User: The target is bacterial sporulation initiation phosphotransferase F.

Target sequence: MKTMRLLVVDDEENIRFLFKEELEEEGYEVDLASSGLEALSRIKESPYDLVVLDIKMPGMSGIQTLTEIKNTNKDLPVILCSAYGEFKQDFTSWVSDGYVVKSADTSELKQTIRSILGKT

Starting minibinder: MSYKEKKQKLKKLAEKYIKKYGIKGEEAKLVMFYTFLGALLVAMVKDENGGKLSKKDKENIIKEVENLMKGRPEEIRKAVIDFVEEYMEQ

Co-folded model of the target and the binder:
């Protein structure tokens, strides 16, 4: 029996801990990264089943991190957490991963994770 | 403009430049991927600047989009840059 391993990438400590607590309660194993560079290092060291990535980190690092993940791990699903809801439909049409509006209410994130991992 | 109308406009603009540079197959998927990221970056920069883009903002966006495509074929890079330049003027 395999426990799914998630990586949560967000520069805000309170968001990282909230998501870790909420997702571990769902039965996932959750690791944290506070930056894109840390996330890439963790992915290189260990296999993950899915990445939850904050798009708005200092500078442009969220978009850069997504690009690097897809270049080196084409099959690793990435959910983008973003304040920009207008891009949600385009992302699912063109990239086939998840896009979730960033919120303290994690129910959409949980549903999206289940959908992606249940279809693999 | 509705979500559906914005999606059609974005797609149509990306397809214009895919056709212009003779891009097909998997390379067209790469253009779609990078044009989505470029549009998102433009939206993020506009949001930070009250809905406007200075000349410096536009230059920085182009530089960043070029950096994302490092090592990609020239036709892909040209198509995406043309898309972003036109998209920023909307």
């Amino acid at each position: 029996m395999k426990t799914m391993r998630l990586l949560v990438v967000d520069d805000e400590e309170n968001i990282r801990f909230l998501f870790k607590e909420e997702l571990e309660e769902e039965g996932y194993e959750v690791d944290l990264a506070s930056s894109g560079l840390e996330a890439l290092s963790r992915i290189k060291e260990s296999p993950y089943d899915l990445v939850v990535l904050d798009i708005k980190m200092p500078g442009m690092s969220g978009i850069q991190t997504l690009t690097e993940i897809k270049n080196t791990n084409k099959d690793l699903p990435v959910i983008l957490c973003s304040a920009y809801g207008e891009f949600k439909q385009d992302f699912t049409s063109w990239v086939s991963d998840g896009y979730v509006v960033k919120s303290a209410d994690t129910s959409e994130l949980k549903q999206t994770i289940r959908s992606i991992l249940g279809k693999t | 403009m509705s979500y559906k109308e914005k999606k059609q406009k974005l797609k149509k603009l990306a397809e214009k430049y895919i056709k212009k540079y003779g891009i097909k197959g998997e390379e067209a998927k790469l253009v779609m991927f990078y044009t989505f990221l470029g549009a998102l970056l433009v939206a993020m920069v506009k949001d930070e600047n009250g809905g406007k883009l200075s000349k410096k903002d536009k230059e920085n966006i182009i530089k960043e989009v070029e950096n994302l495509m490092k090592g990609r074929p020239e036709e892909i890079r040209k198509a995406v840059i043309d898309f972003v330049e036109e998209y920023m003027e909307q």

Reply: Every structure and every effect on binding here is a computational prediction, not a measurement.

User: What happens with Phe33 to Tyr and Asp47 to His in the binder?

Reply: This candidate is a poorer predicted binder, so the start remains the running best. Tyr33 keeps the contact with target Val95. His47 still rests against target Tyr84 but loses the aspartate's hydrogen bond to it, and binder Phe36 leaves target Phe87, Asp90 and Phe91. Either loss could matter.

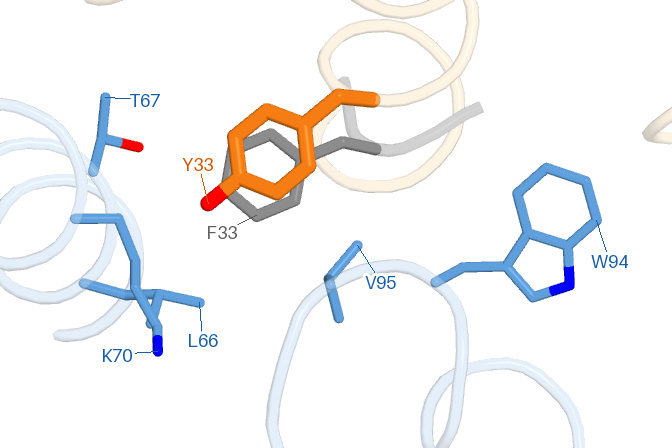
Binder Phe33 to Tyr, old side chain gray and new orange, with target residues including Trp94 and Val95 in blue. Only one of the repeated predictions is pictured each time, with dashes for its possible hydrogen bonds; the text follows the consensus of the predictions, so the two can differ.

User: And Glu64 to Lys with Tyr87 to Pro?

Reply: That gives a far poorer predicted binder. Glu64 originally hydrogen-bonds to target Gln64, while binder Tyr87 only grazes target Phe87. The candidate cannot be placed reliably, so its contacts are unknown, though proline may disrupt the binder's fourth helix.

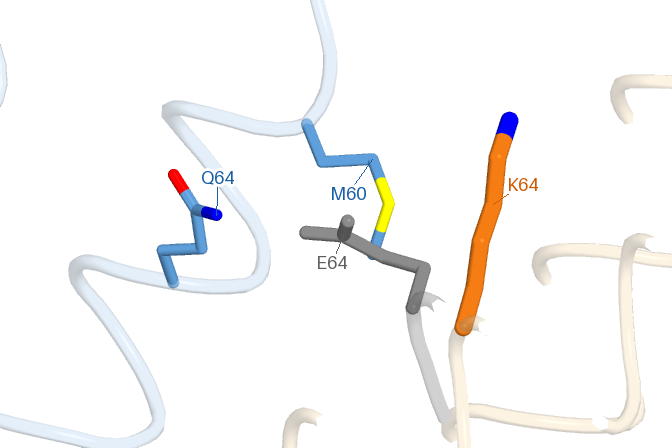
Binder Glu64 to Lys, with target Met60 and Gln64.

User: What about Phe36 to His and Leu68 to Ala?

Reply: The result is a poorer predicted binder. Phe36, on the second helix, nestles among target Phe87, Asp90, Phe91 and Tyr99, whereas histidine meets only target Trp94. On the third helix, alanine gives up leucine's contacts with target Ile63 and Gln64. Both mutations probably leave hydrophobic surface less well covered.

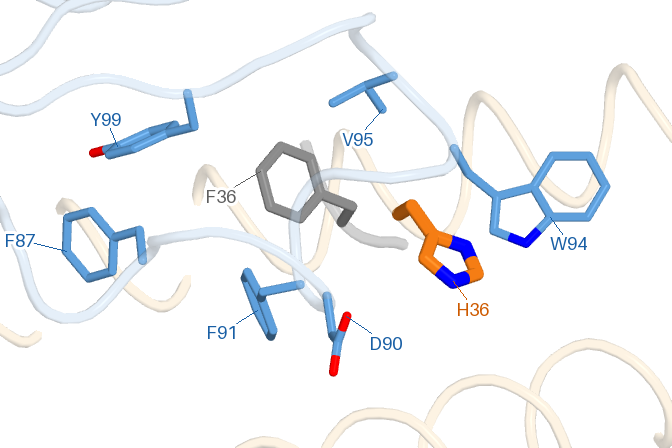
Binder Phe36 to His, with target Phe87, Phe91, Trp94 and Tyr99.

User: How do Met32 to Gln and Asp47 to Tyr fare?

Reply: They make a poorer predicted binder. Polar Gln32 hardly reaches target Trp94, which methionine lies against. Tyr47 touches target Tyr84, Glu86 and Phe87 but lacks the hydrogen bond to Tyr84. The whole binder also shifts, making the cause hard to locate.

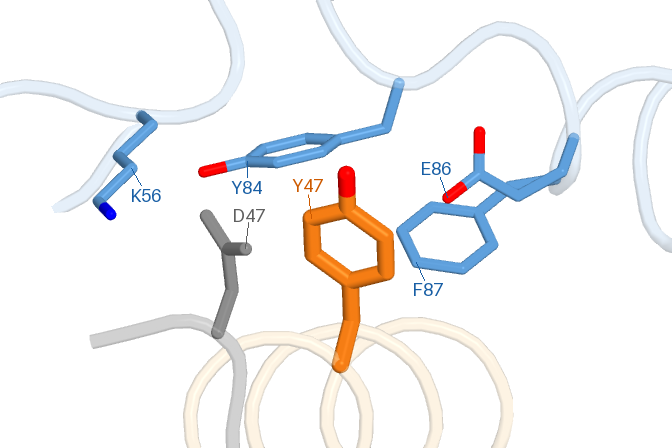
Binder Asp47 to Tyr, with target Tyr84, Glu86 and Phe87.

User: What do Phe36 to Arg and Met44 to Lys do?

Reply: This pair is a poorer predicted binder, despite new polar contacts. Arg36 forms a salt bridge with target Asp90 but loses target Phe87 and Tyr99. Lys44 hydrogen-bonds to the target backbone at Met57 and Gly59 but leaves Ile55. The new bonds apparently do not repay the lost hydrophobic packing.

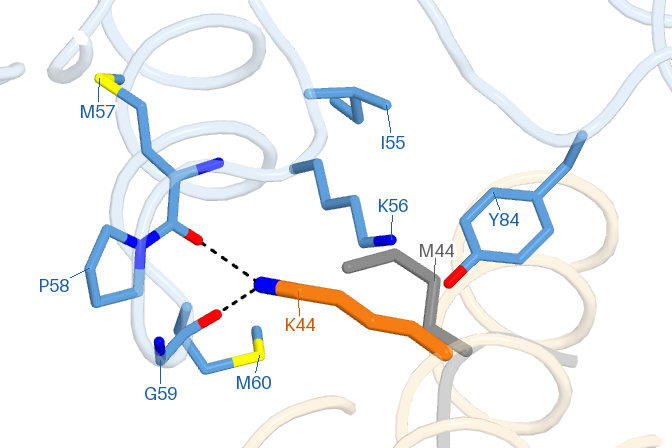
Binder Met44 to Lys, with target Ile55, Met57, Gly59 and Tyr84.

User: And Leu41 to Ile with Leu68 to Asp?

Reply: A poorer predicted binder results. Ile41 preserves the contact with target Ile63, but Asp68 only skims target Ile63, Gln64 and Thr67. A short, charged side chain likely suits this partly nonpolar patch less than leucine does.

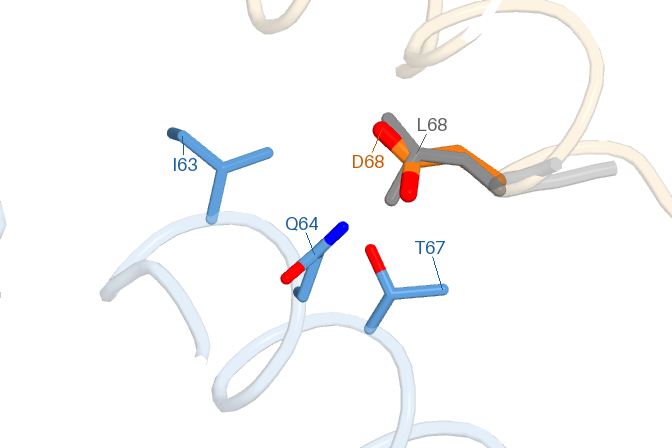
Binder Leu68 to Asp, with target Ile63, Gln64 and Thr67.

User: What about Leu37 to Phe and Leu68 to Val?

Reply: That candidate is a far poorer predicted binder. Both leucines originally touch target Ile63. Enlarging one and shortening the other may spoil the fit, but there is no dependable model of the complex to confirm this.

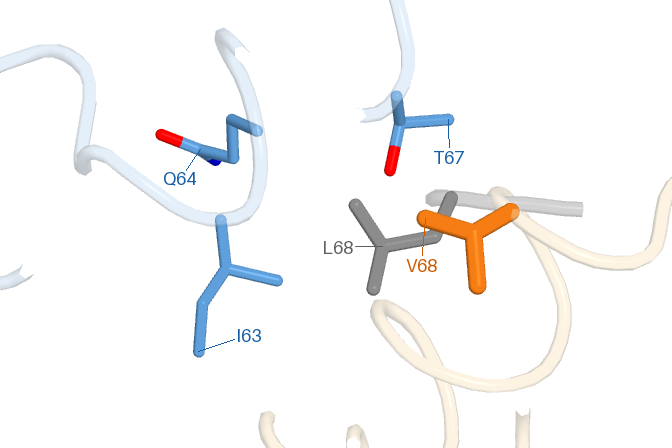
Binder Leu68 to Val, with target Ile63, Gln64 and Thr67.

User: How does Phe36 to Arg fare with Met44 to Val?

Reply: It is a poorer predicted binder, and its placement is uncertain. The mutations remove a ring from the target's aromatic cluster and shorten a side chain that reaches target Ile55, Lys56 and Tyr84, so lost packing is a plausible cause.

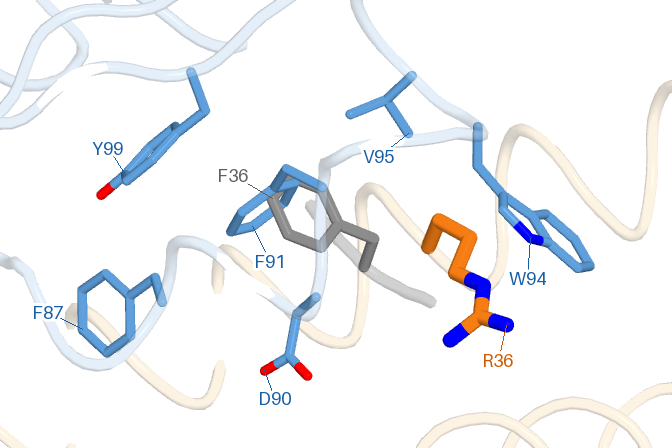
Binder Phe36 to Arg, with target Phe87, Asp90, Phe91 and Tyr99.

User: And Ala43 to Gly with Arg72 to Gly?

Reply: Together they give a far poorer predicted binder. In the running best, Ala43 touches target Phe87, and Arg72, in a loop, hydrogen-bonds to target Asn71. Glycine removes both side chains and may loosen the backbone, though the new arrangement is too uncertain to interpret.

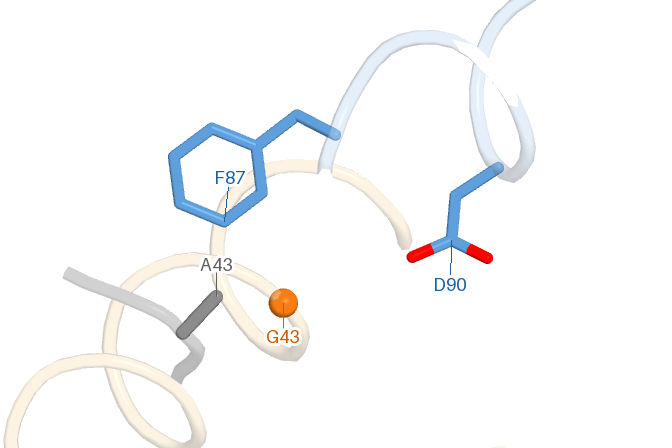
Binder Ala43 to Gly, with target Phe87 and Asp90.

User: What about Leu10 to Arg and Met32 to Leu?

Reply: This is a better predicted binder and becomes the running best. Leu10, on the first helix, merely brushes target Asp90. Arginine forms salt bridges with target Glu86 and Asp90, hydrogen-bonds to the Glu86 backbone and lies against target Phe87. Binder Lys6 also pairs with Glu86, while Leu32 retains the contact with target Trp94. Matching this acidic patch probably helps, although neither mutation is tested alone.

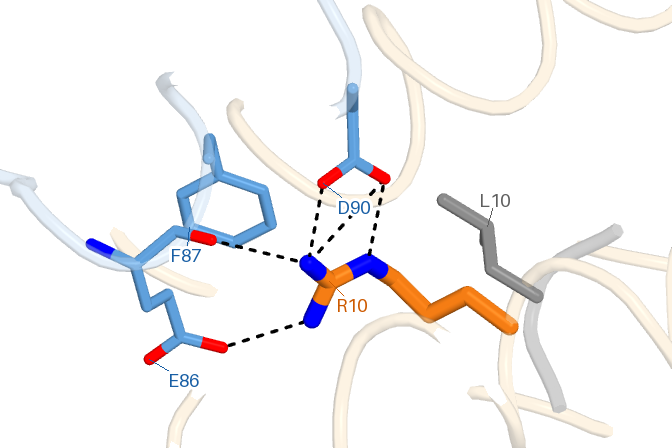
Binder Leu10 to Arg, with target Glu86, Phe87 and Asp90.

User: What do Ala39 to Val and Ala43 to Val do?

Reply: Against the new running best, they yield a poorer predicted binder. Like the alanines, both valines touch target Phe87, and position 43 still meets target Tyr84. However, target Glu86 loses its salt bridge to binder Lys6 and its backbone hydrogen bond to binder Arg10. The extra bulk may disturb a close fit.

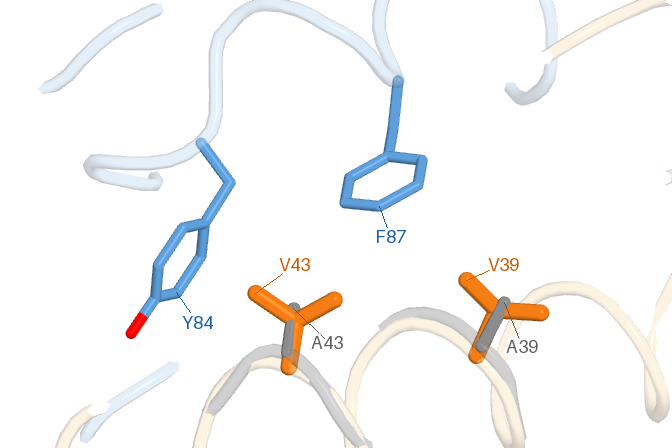
Binder Ala39 to Val and Ala43 to Val, with target Tyr84 and Phe87.

User: And Asp47 to Phe with Leu68 to Thr?

Reply: The candidate is a poorer predicted binder. In the running best, Asp47 makes a salt bridge to target Lys56 and a hydrogen bond to target Tyr84, and phenylalanine can supply neither. Thr68 meets target Thr67 instead of Ile63 and Gln64, which may add to the cost.

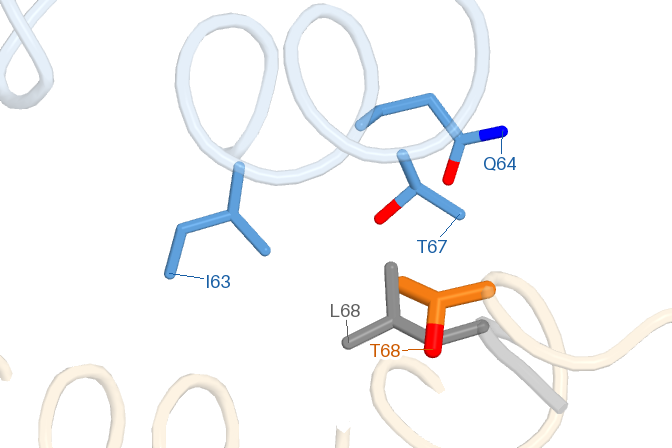
Binder Leu68 to Thr, with target Ile63, Gln64 and Thr67.

User: How about Arg10 to Lys and Leu68 to Tyr?

Reply: These produce a poorer predicted binder. Lys10 keeps the salt bridge to target Asp90 but loses target Glu86 and Phe87, suggesting that arginine's broad guanidinium group offers more than charge. Tyr68 retains leucine's partners and adds target Thr67, so its contacts show no obvious penalty.

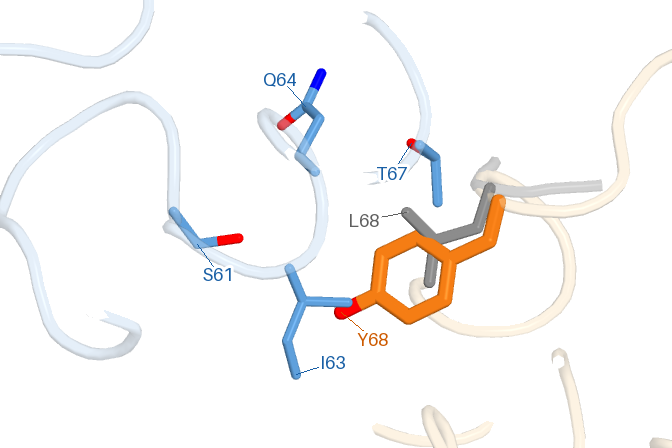
Binder Leu68 to Tyr, with target Ile63, Gln64 and Thr67.

User: What happens with Leu32 to Val and Asp47 to Tyr?

Reply: A far poorer predicted binder emerges. Val32 still touches target Trp94, but Tyr47 forfeits the polar bonds to target Lys56 and Tyr84, and binder Phe33 separates from target Leu66 and Val95. These losses may compound, though they do not clearly explain the size of the drop.

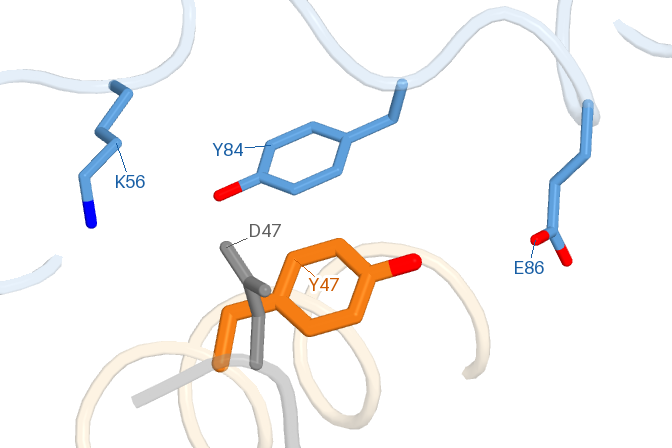
Binder Asp47 to Tyr, with target Lys56, Tyr84 and Glu86.

User: And Lys7 to Tyr with Ile18 to Met?

Reply: The pair makes a better predicted binder, and both mutations join the running best. Tyr7 keeps lysine's contacts with target Gln89 and Asp90, and trades a hydrogen bond to target Ser93 for one to Trp94, which it also leans against. Covering that tryptophan is the likelier explanation, since neither residue at position 18 consistently touches the target, but an indirect effect remains possible.

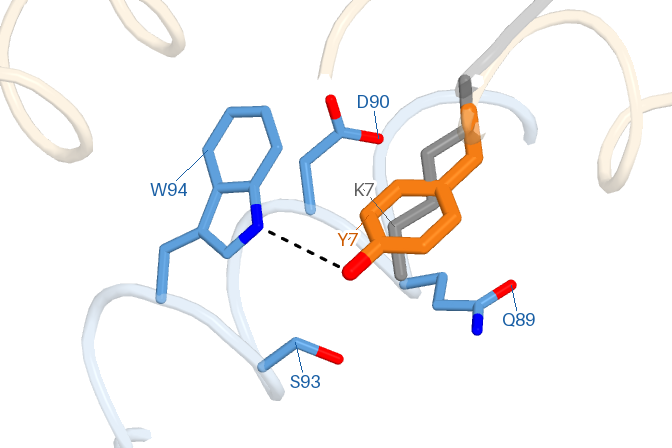
Binder Lys7 to Tyr, with target Gln89, Asp90, Ser93 and Trp94.

User: What about Tyr7 to Phe and Thr35 to Val?

Reply: This candidate is a better predicted binder, and both mutations carry forward. Phe7 loses the hydrogen bond but stays against target Gln89, Asp90 and Trp94, suggesting that the ring matters more than the hydroxyl. Val35 settles against Trp94, which threonine scarcely reaches, and binder Lys6 and Arg10 gain packing with target Glu86. A more hydrophobic setting for the tryptophan may explain the joint gain.

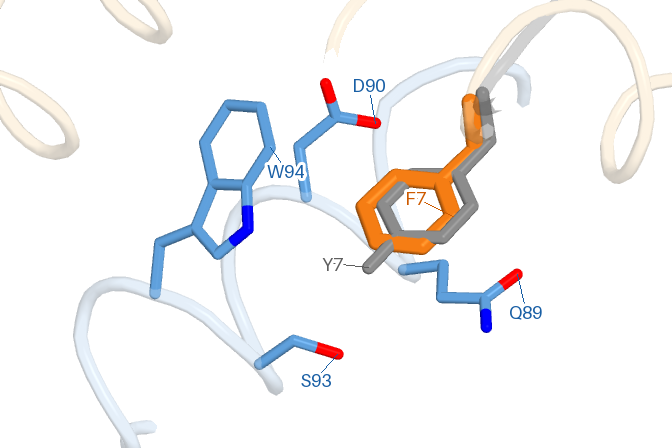
Binder Tyr7 to Phe, with target Gln89, Asp90, Ser93 and Trp94.

User: Which design is best overall?

Reply: The one carrying Lys7 to Phe, Leu10 to Arg, Ile18 to Met, Met32 to Leu and Thr35 to Val. It is a far better predicted binder than the start, with a confidently modelled interface.

Its sequence: MSYKEKFQKRKKLAEKYMKKYGIKGEEAKLVLFYVFLGALLVAMVKDENGGKLSKKDKENIIKEVENLMKGRPEEIRKAVIDFVEEYMEQ

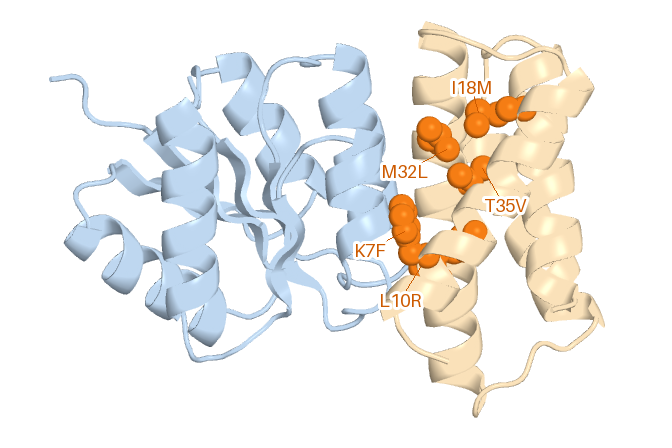
The whole final complex, target pale blue and binder pale orange, with side chains that differ from the start as orange spheres.

User: What does this target want from a binder?

Reply: The predictions favor a hydrophobic face with polar partners at its edges, although paired mutations make each position's role an inference. Binder Phe36 and Leu40 cover the aromatic surface around target Phe87, with small alanines at 39 and 43. Binder Phe7, Leu32 and Val35 surround target Trp94, while binder Leu37, Leu41, Met44 and Leu68 gather around target Ile63. At the edges, binder Arg10 pairs with target Glu86 and Asp90, and binder Asp47 with target Lys56 and Tyr84.

The predictions disfavor polar or charged replacements for binder Phe36, extra bulk at 39 and 43, rings at 47, and shorter or more polar side chains at 68. Introducing proline or glycine into the helices also looks risky.